# Antibody Fv design against a resolvase/invertase-type recombinase

The target is a resolvase/invertase-type recombinase catalytic domain-containing protein from Oxalobacteraceae: MMRDVAKQAYEATKIGATGWMRPDATKGETLEGFQSVFHSAQAMQDAGLILIQQVHRESASGKKLIDAIQFMRAK

The starting Fv is: VH: QVQLVQSGAEVKKPGASVKVSCKASGYTRKRFLIEWVRQAPRQGLEWMGEIMTIIDFQRLNQKFKDRVTMTRDTSTSTVYMELSSLRSEDTAVYYCARYDYRTNTRYWGQGTLVTVSS VL: DIVMTQTPLSLSVTPGQPASISCRSSQSAVEFFHIKFFYWYLHKPGQPPQLLIYEAKNRDSGVPDRFSGSGSGTDFTLKISRVEAEDVGVYYCMQFLVVPQTFGGGTKVEIK

Predicted complex (target, then binder):
Amino acid sequence: MMRDVAKQAYEATKIGATGWMRPDATKGETLEGFQSVFHSAQAMQDAGLILIQQVHRESASGKKLIDAIQFMRAK
Amino acid sequence: QVQLVQSGAEVKKPGASVKVSCKASGYTRKRFLIEWVRQAPRQGLEWMGEIMTIIDFQRLNQKFKDRVTMTRDTSTSTVYMELSSLRSEDTAVYYCARYDYRTNTRYWGQGTLVTVSS
Amino acid sequence: DIVMTQTPLSLSVTPGQPASISCRSSQSAVEFFHIKFFYWYLHKPGQPPQLLIYEAKNRDSGVPDRFSGSGSGTDFTLKISRVEAEDVGVYYCMQFLVVPQTFGGGTKVEIK
């Protein structure tokens, strides 16, 4: 069962505040699955809901997969 | 090529206000944050706050919240930082900047020297 | 606010000799999910701040390999293995995790 990481982080973040999206390994979430969360975040930014402030890419796998997204909630 | 161009140097008396502009060009996307950072001789670098270029959104460092006003003119892609009730400690070079998460690059304006003296 | 405390306040270094600058954060909140949101900048008069090290130890593009960063928790260090004339300026540590973003007080590096 996959939670909607982008939606949960967005709803948990007050307007004007900073929030974070990242995979939760205790819920079986993987870095590979998290890449779809990044695409969701970009869509939310294009819709004006958030502004992506920074994106972290891991160095452990050699693939530089995104593993954290910092955003601000705009609406 | 992304460019941020700031207004020129200013000399002000204590108690006055200063308004620094930052014009953005070379962007293909219009929705982004502009940050303001100052460098003062005795205080070093300080983050002052940030403003969104299109949507009514900003965050200010609590240190400055009563004295700083950030505004924008979307038609000219320009943001403004106004600092009121100036003191000698506000003498600094004021920078605007934008972080682009897609390239991990921070683009800086050239800086604006504001001198507060009697 | 996270307070960043740098030492020393200034260094006067013979060309070709090493330099070391320390920065301590008031909270370990400069780390989040094993990611260190800790940065080193060089500021030269008349120029914007220049990023040297991101995430505590990674050199930014074009930064010479004589610069290295290290540290974890609350204690971080910037080292210059051989100081050159172009390295003169004021060095700042910075955290970019918690608003307001905060800088250390600066370390002025000069050549003897």
């Amino acid at each position: 069962m996959m939670r909607d990481v982008a939606k949960q982080a967005y709803e948990a973040t007050k307007i004007g505040a900073t929030g974070w999206m990242r995979p939760d390994a205790t819920k079986g979430e993987t870095l590979e699955g998290f890449q779809s969360v990044f695409h969701s975040a970009q869509a939310m930014q294009d819709a004006g809901l958030i502004l992506i402030q920074q994106v972290h890419r891991e160095s452990a796998s050699g693939k530089k997969l995104i593993d954290a997204i910092q955003f601000m909630r705009a609406k | 090529q992304v460019q941020l161009v700031q207004s020129g140097a200013e000399v002000k008396k204590p108690g006055a206000s200063v308004k620094v502009s930052c014009k953005a060009s070379g962007y293909t996307r219009k929705r982004f944050l502009i940050e303001w950072v100052r460098q003062a001789p005795r205080q070093g670098l300080e983050w002052m706050g940030e403003i969104m270029t299109i949507i009514d959104f900003q965050r200010l460092n609590q240190k400055f919240k009563d004295r700083v006003t950030m505004t924008r003119d979307t038609s000219t892609s320009t943001v403004y930082m106004e600092l009121s009730s100036l003191r000698s400690e506000d003498t600094a070079v004021y920078y605007c900047a934008r972080y682009d998460y897609r390239t991990n690059t921070r683009y800086w304006g050239q800086g604006t020297l504001v001198t507060v003296s009697s | 606010d996270i307070v960043m405390t740098q030492t020393p306040l200034s260094l006067s270094v013979t060309p070709g000799q090493p330099a070391s600058i320390s920065c301590r954060s008031s909270q370990s909140a400069v780390e989040f999910f094993h990611i260190k949101f800790f940065y080193w900048y060089l500021h030269k008069p008349g120029q914007p701040p220049q990023l040297l090290i991101y995430e505590a130890k990674n050199r930014d593009s074009g930064v010479p390999d004589r610069f290295s960063g290290s540290g974890s928790g609350t204690d971080f260090t910037l080292k210059i293995s051989r100081v050159e004339a172009e390295d003169v300026g004021v060095y700042y540590c910075m955290q970019f995790l918690v608003v307001p973003q905060t800088f250390g007080g600066g370390t002025k590096v000069e050549i003897k």

The site is mostly β-strand surface. In the starting complex, VH covers target Leu51, Met72 and a hydrophobic patch of Phe38, Ile52 and Val55, and reaches the helical residues Gln45 and Asp46. VL lies against target Trp20, Arg22 and His56, and both chains meet target Gln54.

Binder residues are labelled VH or VL and numbered sequentially along each chain, not by an antibody scheme. All structures and binding effects here are computed, with none measured experimentally. Each candidate is built from and compared with the parent sequence, the best design up to that point.

## Candidate 1

With VL His34Lys/Phe96Ser, predicted binding is reduced. In the parent sequence, VL His34 has no stable target contact, while VL Phe96 rests against target Gln54 and hydrogen-bonds to it through the backbone. The candidate cannot be placed reliably on the target, so its contacts are unknown and neither replacement can be singled out.

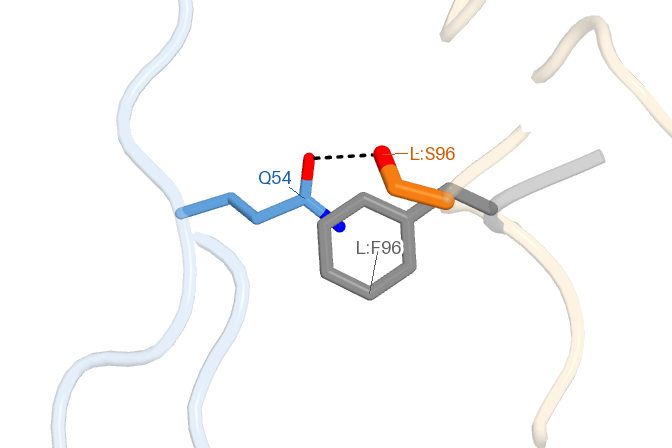
VL Phe96Ser beside target Gln54, with the old side chain in gray, the new one in orange and the target in blue. Dashes in these pictures mark polar contacts in a single prediction; the text follows the consensus of the predictions, so the two can differ.

## Candidate 2

With VH Tyr101Leu, predicted binding is improved. The CDR-H3 tyrosine lies on target Phe38, Ile52 and Val55 and hydrogen-bonds to Gln45. Leucine gives up that bond but keeps the packing, adding contact with target Gln54 and a backbone hydrogen bond to Arg57. The salt bridge to target Asp46 also passes from VH Arg29 to VH Arg31. A smaller aliphatic side chain may let the loop settle closer to the strand. This candidate becomes the parent sequence.

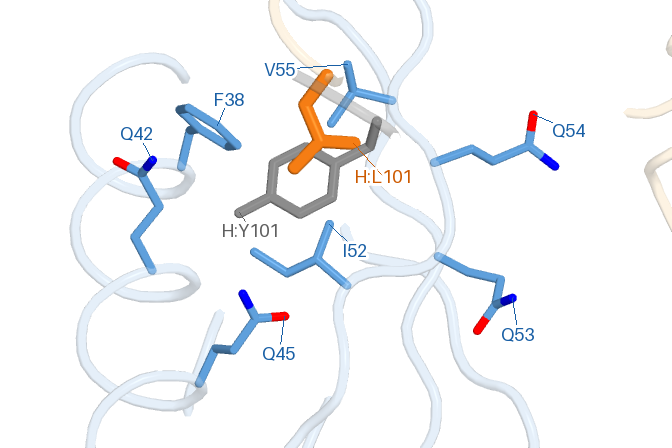
VH Tyr101Leu with target Phe38, Gln45, Ile52, Gln54 and Val55.

## Candidate 3

The predicted effect of VH Phe57Ile/VL Val99Tyr is strongly positive. In CDR-H2, isoleucine keeps the phenylalanine's contacts with target Leu51 and Ala74 and exchanges Met72 for Gly48. In CDR-L3, where valine has no lasting contact, tyrosine lies against target Gln53 and hydrogen-bonds to it. A better hydrophobic fit, the new polar contact or both could account for the gain. Both replacements are carried forward.

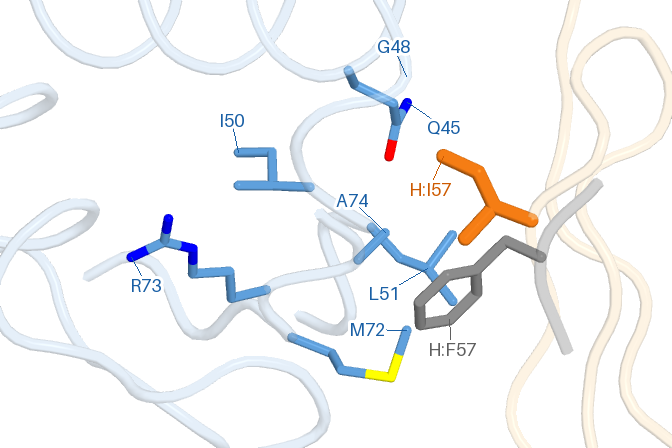
VH Phe57Ile among target Gly48, Leu51, Met72 and Ala74.

## Candidate 4

VH Arg31Glu/Glu50Asn is predicted to be damaging. At VH 31, a salt bridge with target Asp46 gives way to like charges close together. VH Glu50 contacts target Leu51 and hydrogen-bonds to Gln53, whereas the shorter asparagine only grazes them. VL Phe33 also loses contact with target Trp20. Charge repulsion and lost reach are both plausible causes.

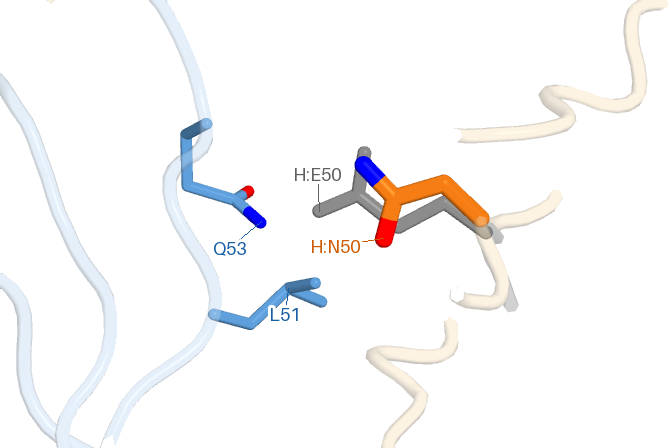
VH Glu50Asn with target Leu51 and Gln53.

## Candidate 5

VL Ile35Gln has a negative predicted effect. The CDR-L1 isoleucine sits against target His56. Glutamine keeps that contact and adds hydrogen bonds to target His56 and Asp67, while VL Phe37 and VL Glu55 also gain packing against the histidine. These contacts do not explain the decline, although burying an amide may cost more in desolvation than its bonds repay.

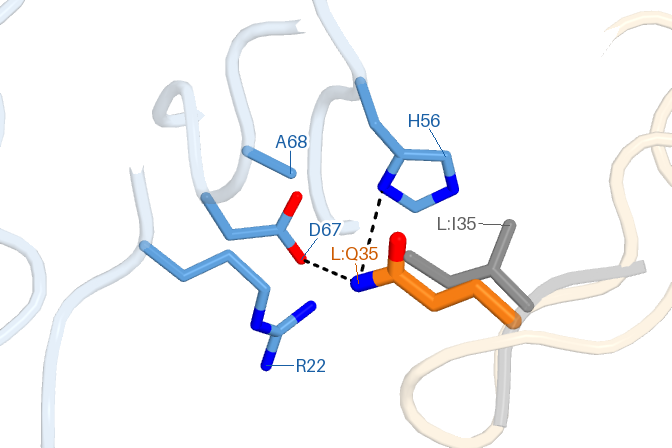
VL Ile35Gln near target Arg22, His56, Asp67 and Ala68.

## Candidate 6

For VH Arg59Glu/VL Phe37Leu, predicted binding is greatly reduced. VH Arg59 in CDR-H2 hydrogen-bonds to target Thr18 and Gln53 and lies along Gln53 and Met72. VL Phe37 in CDR-L1 spans target Trp20 and Gln54. No dependable complex emerges for the candidate, and either reversing the charge or removing the ring could be responsible.

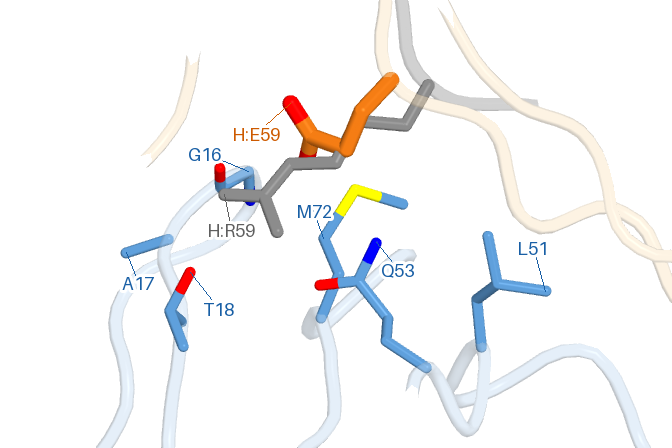
VH Arg59Glu, overlaid on the parent's pose, with target Gly16, Thr18, Gln53 and Met72.

## Candidate 7

VL Phe96Thr leaves predicted binding essentially unchanged. This CDR-L3 position keeps its backbone hydrogen bond to target Gln54, and a further hydrogen bond replaces the ring's packing against that residue. VL Phe33 loses contact with target Trp20. The ring at VL 96 appears dispensable when threonine engages the glutamine instead, but the replacement is not carried forward.

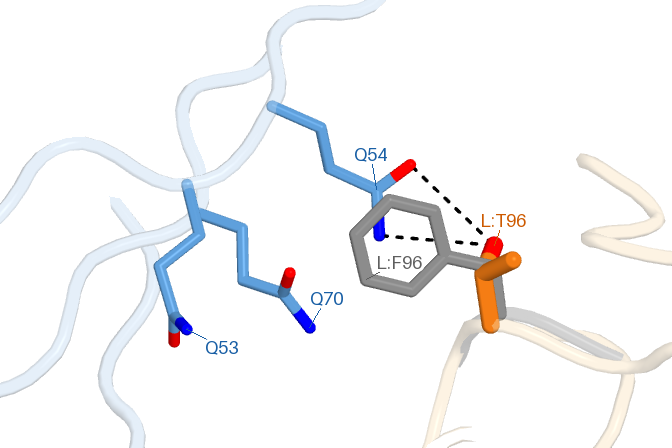
VL Phe96Thr beside target Gln53, Gln54 and Gln70.

## Candidate 8

VH Met52Arg/VL Phe33Pro/VL Phe37Pro is predicted to be severely damaging. In the parent sequence, VH Met52 covers target Gln45 and Leu51, VL Phe33 meets target Trp20 and Arg22, and VL Phe37 meets target Trp20 and Gln54. The candidate's placement is too uncertain to interpret. The prolines may distort CDR-L1 as well as removing its rings, and arginine may be poorly suited beside the target leucine.

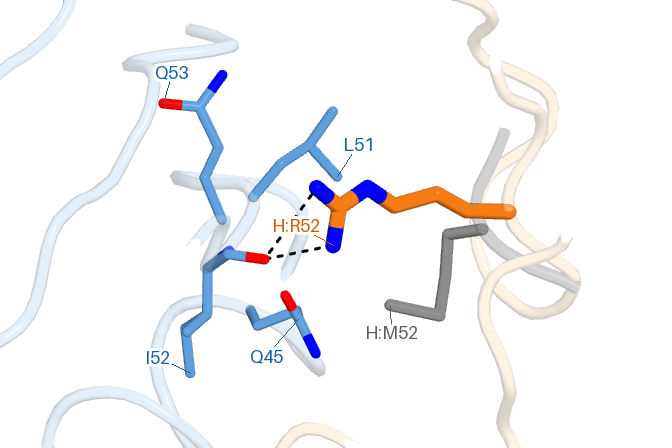
VH Met52Arg with target Gln45, Leu51, Ile52 and Gln53.

## Candidate 9

The predicted effect of VH Ile55Leu/VL Phe32Gly/VL Glu55Lys is strongly negative. Beforehand, VH Ile55 touches target Asp46, VL Phe32 rests on target Trp20, and VL Glu55 hydrogen-bonds to target His56. No reliable binding mode is found afterwards. Losing a ring and reversing a charge are chemically larger changes than swapping isoleucine for leucine, but their effects cannot be separated here.

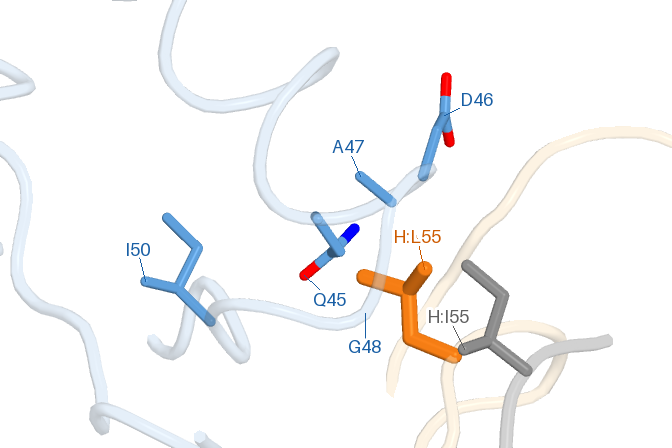
VH Ile55Leu, overlaid on the parent's pose, near target Gln45, Asp46 and Gly48.

## Candidate 10

With VL Glu55Leu alone, predicted binding is sharply reduced. Leucine at this CDR-L2 position still touches target His56 but cannot form the glutamate's hydrogen bond. VL Phe33 also loses target Trp20, though the same loss is tolerated in candidate 7. This points to the carboxylate's interaction with the histidine as the likely source of the difference.

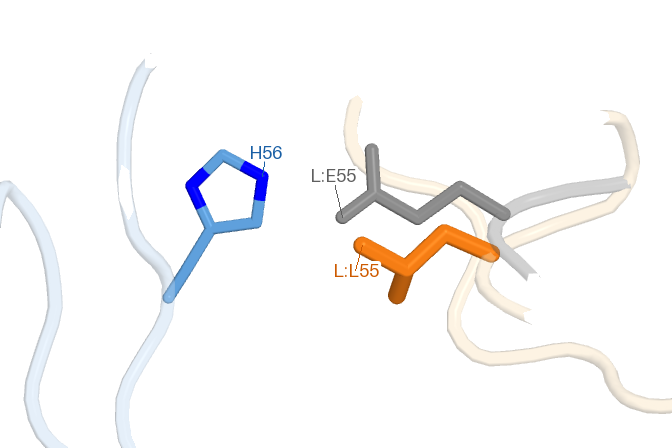
VL Glu55Leu beside target His56.

## Candidate 11

VH Met52Leu/VH Gln58Ser/VL Glu31Leu is predicted to be advantageous. VH Leu52 preserves the methionine's contacts with target Gln45 and Leu51, and VH 58 stays at the fringe of target Leu51 and Met72. VL Leu31 rests on target Trp20, where glutamate has no steady contact.

Neighbouring contacts shift too: VL Phe32 gains target Arg22 and Ala68, while VL Phe33 leaves target Trp20 and Arg22. Better hydrophobic cover of the tryptophan is a plausible explanation, although no replacement is tested alone. All three enter the parent sequence.

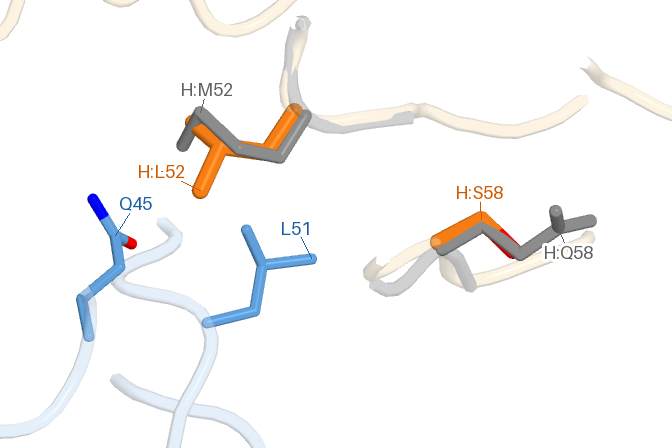
VH Met52Leu/Gln58Ser with target Gln45 and Leu51.

## Candidate 12

For VH Ile57Met/VL Tyr99Glu, the predicted effect is strongly negative. Methionine keeps target Leu51 and Ala74 but trades Gly48 for Ile50. VL Tyr99 only brushes target Thr18 in this parent, and glutamate makes no stable contact. Elsewhere, VH Arg59 loses its hydrogen bond to target Thr18 and VL Phe32 loses target Ala68. The direct changes look small for so large a drop, so disturbance of other contacts may contribute.

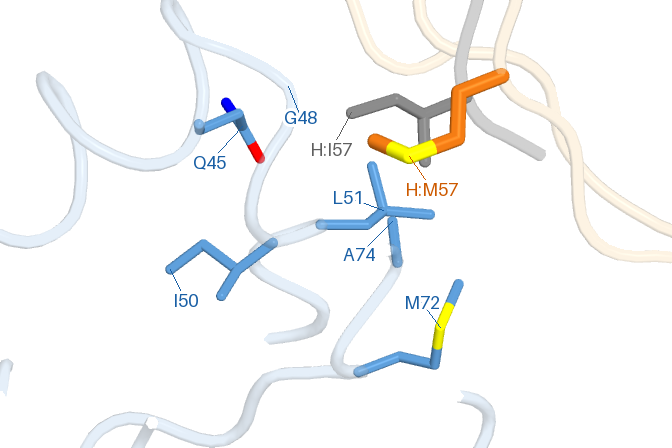
VH Ile57Met among target Gly48, Ile50, Leu51 and Ala74.

## Candidate 13

VL Val98Asp is predicted to be tolerated, with no clear gain or loss. The CDR-L3 valine has no persistent target contact, and aspartate only skims target Thr18 and Gln70. The position is probably exposed enough to accept a charge. The parent sequence keeps valine.

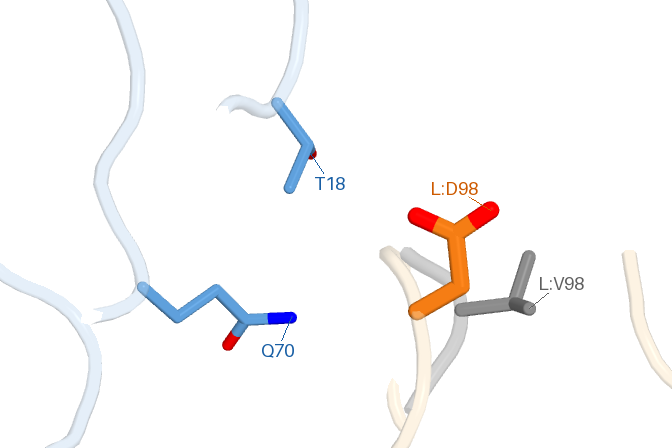
VL Val98Asp near target Thr18 and Gln70.

## Candidate 14

With VH Arg59Ser/Leu101Tyr/Arg102Gln, predicted binding is reduced. Serine at VH 59 scarcely reaches the target, losing the arginine's hydrogen bonds to target Thr18, Gln53 and the Gly16 backbone. VH Gln102 loses a backbone hydrogen bond to target Arg57.

VH Tyr101 keeps its own backbone bond to target Arg57 and its contact with Ile52, exchanges Gln54 for Phe38 and Val55, and hydrogen-bonds to the Ile52 backbone. Candidate 2 suggests that returning to tyrosine is nonetheless a cost, and the lost arginine network probably adds to it.

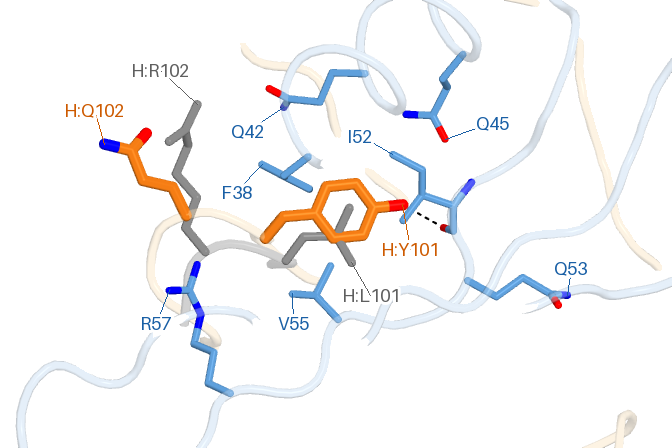
VH Leu101Tyr/Arg102Gln with target Phe38, Ile52, Val55 and Arg57.

## Candidate 15

After VL Gln101Leu, predicted binding is about the same. Neither side chain at this CDR-L3 position holds a contact with the target, which fits the neutral result. VL Tyr99 gains a hydrogen bond to target Gln53 without evident benefit, and the parent sequence stays as it is.

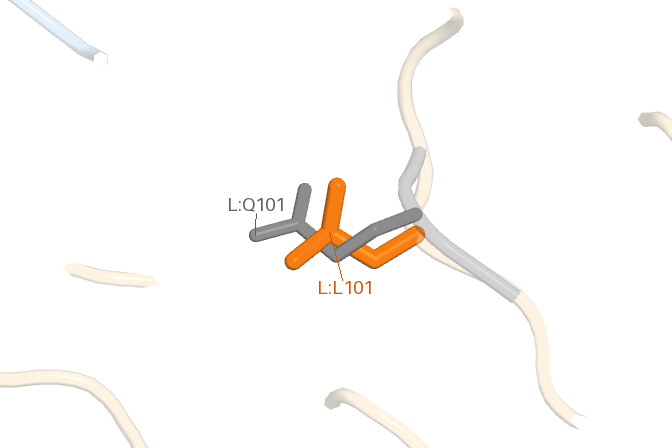
VL Gln101Leu, with no target residue close enough to be drawn.

## Candidate 16

The predicted effect of VH Arg102Asp/VL Val98Asp is neutral. VH Asp102 retains the arginine's backbone hydrogen bond to target Arg57 despite the charge reversal, which suggests that the main chain matters more than the charge here. VL Asp98 again comes just within reach of target Thr18 and Gln70. Neither replacement is kept.

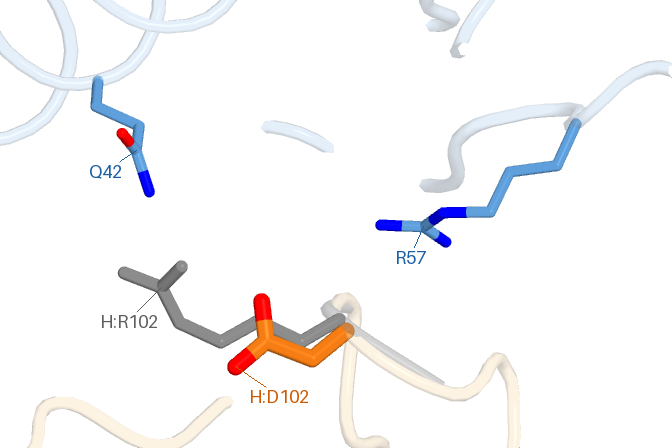
VH Arg102Asp beside target Gln42 and Arg57.

## Candidate 17

VH Leu52Ser/Ile57Leu/Leu101Phe has a negative predicted effect. VH Ser52 loses target Gln45 and hardly reaches Leu51, while VH Leu57 keeps target Leu51 and Ala74 but loses Gly48. VH Phe101 trades target Gln54 for Phe38 and Val55, retaining Ile52 and the backbone bond to Arg57.

In addition, VH Glu50 no longer packs against target Leu51, and VH Arg59 loses its bond to the target Gly16 backbone. Thinner cover of target Leu51 is one possible cause among these changes.

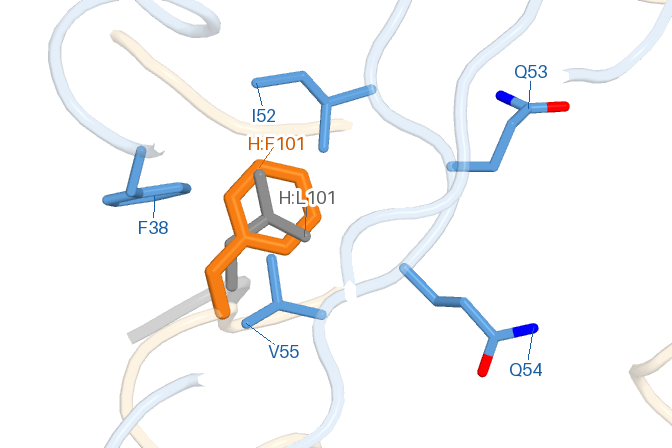
VH Leu101Phe with target Phe38, Ile52, Gln54 and Val55.

## Candidate 18

VH Arg31Tyr/VL Phe37Leu is predicted to be highly damaging. Tyrosine still touches target Asp46 but cannot form the arginine's salt bridge. VL Leu37 keeps target Trp20 but no longer reaches Gln54. VL Phe32 also loses target Ala68, while VL Glu55 gains packing against target His56. The lost charge pair and the lost aromatic span may both contribute, and the parent sequence is retained.

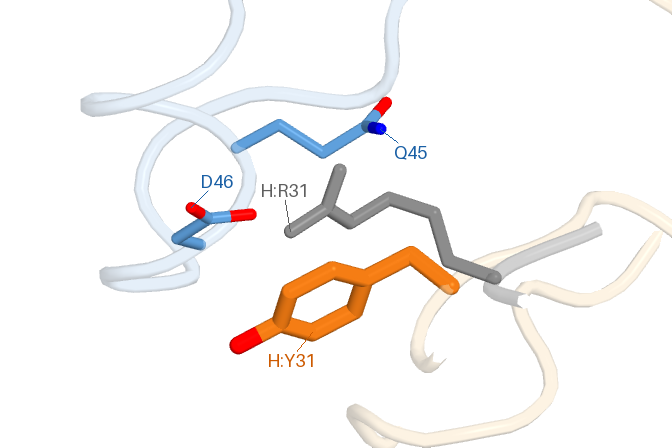
VH Arg31Tyr beside target Gln45 and Asp46.

## Final design

The best design overall is candidate 11: VH: QVQLVQSGAEVKKPGASVKVSCKASGYTRKRFLIEWVRQAPRQGLEWMGEILTIIDISRLNQKFKDRVTMTRDTSTSTVYMELSSLRSEDTAVYYCARYDLRTNTRYWGQGTLVTVSS VL: DIVMTQTPLSLSVTPGQPASISCRSSQSAVLFFHIKFFYWYLHKPGQPPQLLIYEAKNRDSGVPDRFSGSGSGTDFTLKISRVEAEDVGVYYCMQFLVYPQTFGGGTKVEIK

It carries VH Met52Leu/Phe57Ile/Gln58Ser/Tyr101Leu and VL Glu31Leu/Val99Tyr. Predicted binding is greatly improved over the starting Fv, and the interface is modelled with confidence.

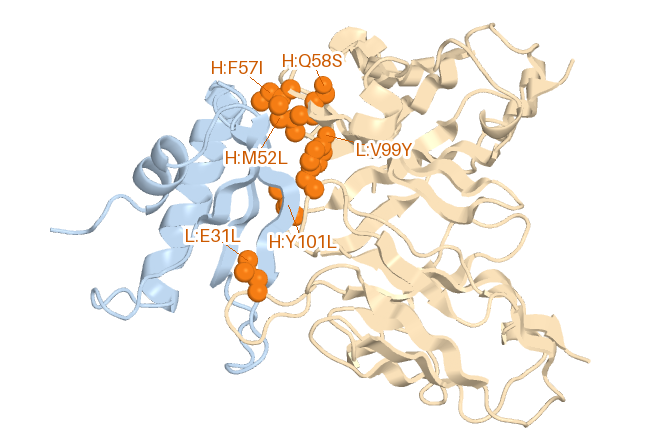
The whole final complex, with the target in pale blue, the binder in pale orange and side chains that differ from the start as orange spheres.

## What the predictions favor

On the target's hydrophobic patches, the predictions favor medium-sized aliphatic side chains. The clearest case is VH 101, where leucine outperforms tyrosine beside target Ile52. VH Leu52 and VH Ile57 around target Leu51, VL Leu31 on target Trp20, and the aromatic VL Tyr99 near target Thr18 and Gln53 all belong to improved designs, although each arrives with other replacements. Rings at VL 32 and VL 37 also cover target Trp20, and every combination that removes either fares much worse.

Among polar contacts, VL Glu55 opposite target His56 has the most direct support. Combined replacements suggest also keeping VH Arg31 at target Asp46, VH Glu50 at target Gln53, and VH Arg59 across target Gly16, Thr18 and Gln53. There is more freedom at VL 96 and VH 102, where threonine and aspartate respectively preserve the backbone bonds, and at the peripheral VL 98 and VL 101.

The predictions argue against an acid facing target Asp46, shortened side chains around target Leu51 and Gln53, and glycine or proline in place of the CDR-L1 rings, though these too are seen only in combination. Extra hydrogen bonds do not guarantee a gain: beside target His56, predicted binding is best with glutamate at VL 55 and with isoleucine, rather than glutamine, at VL 35.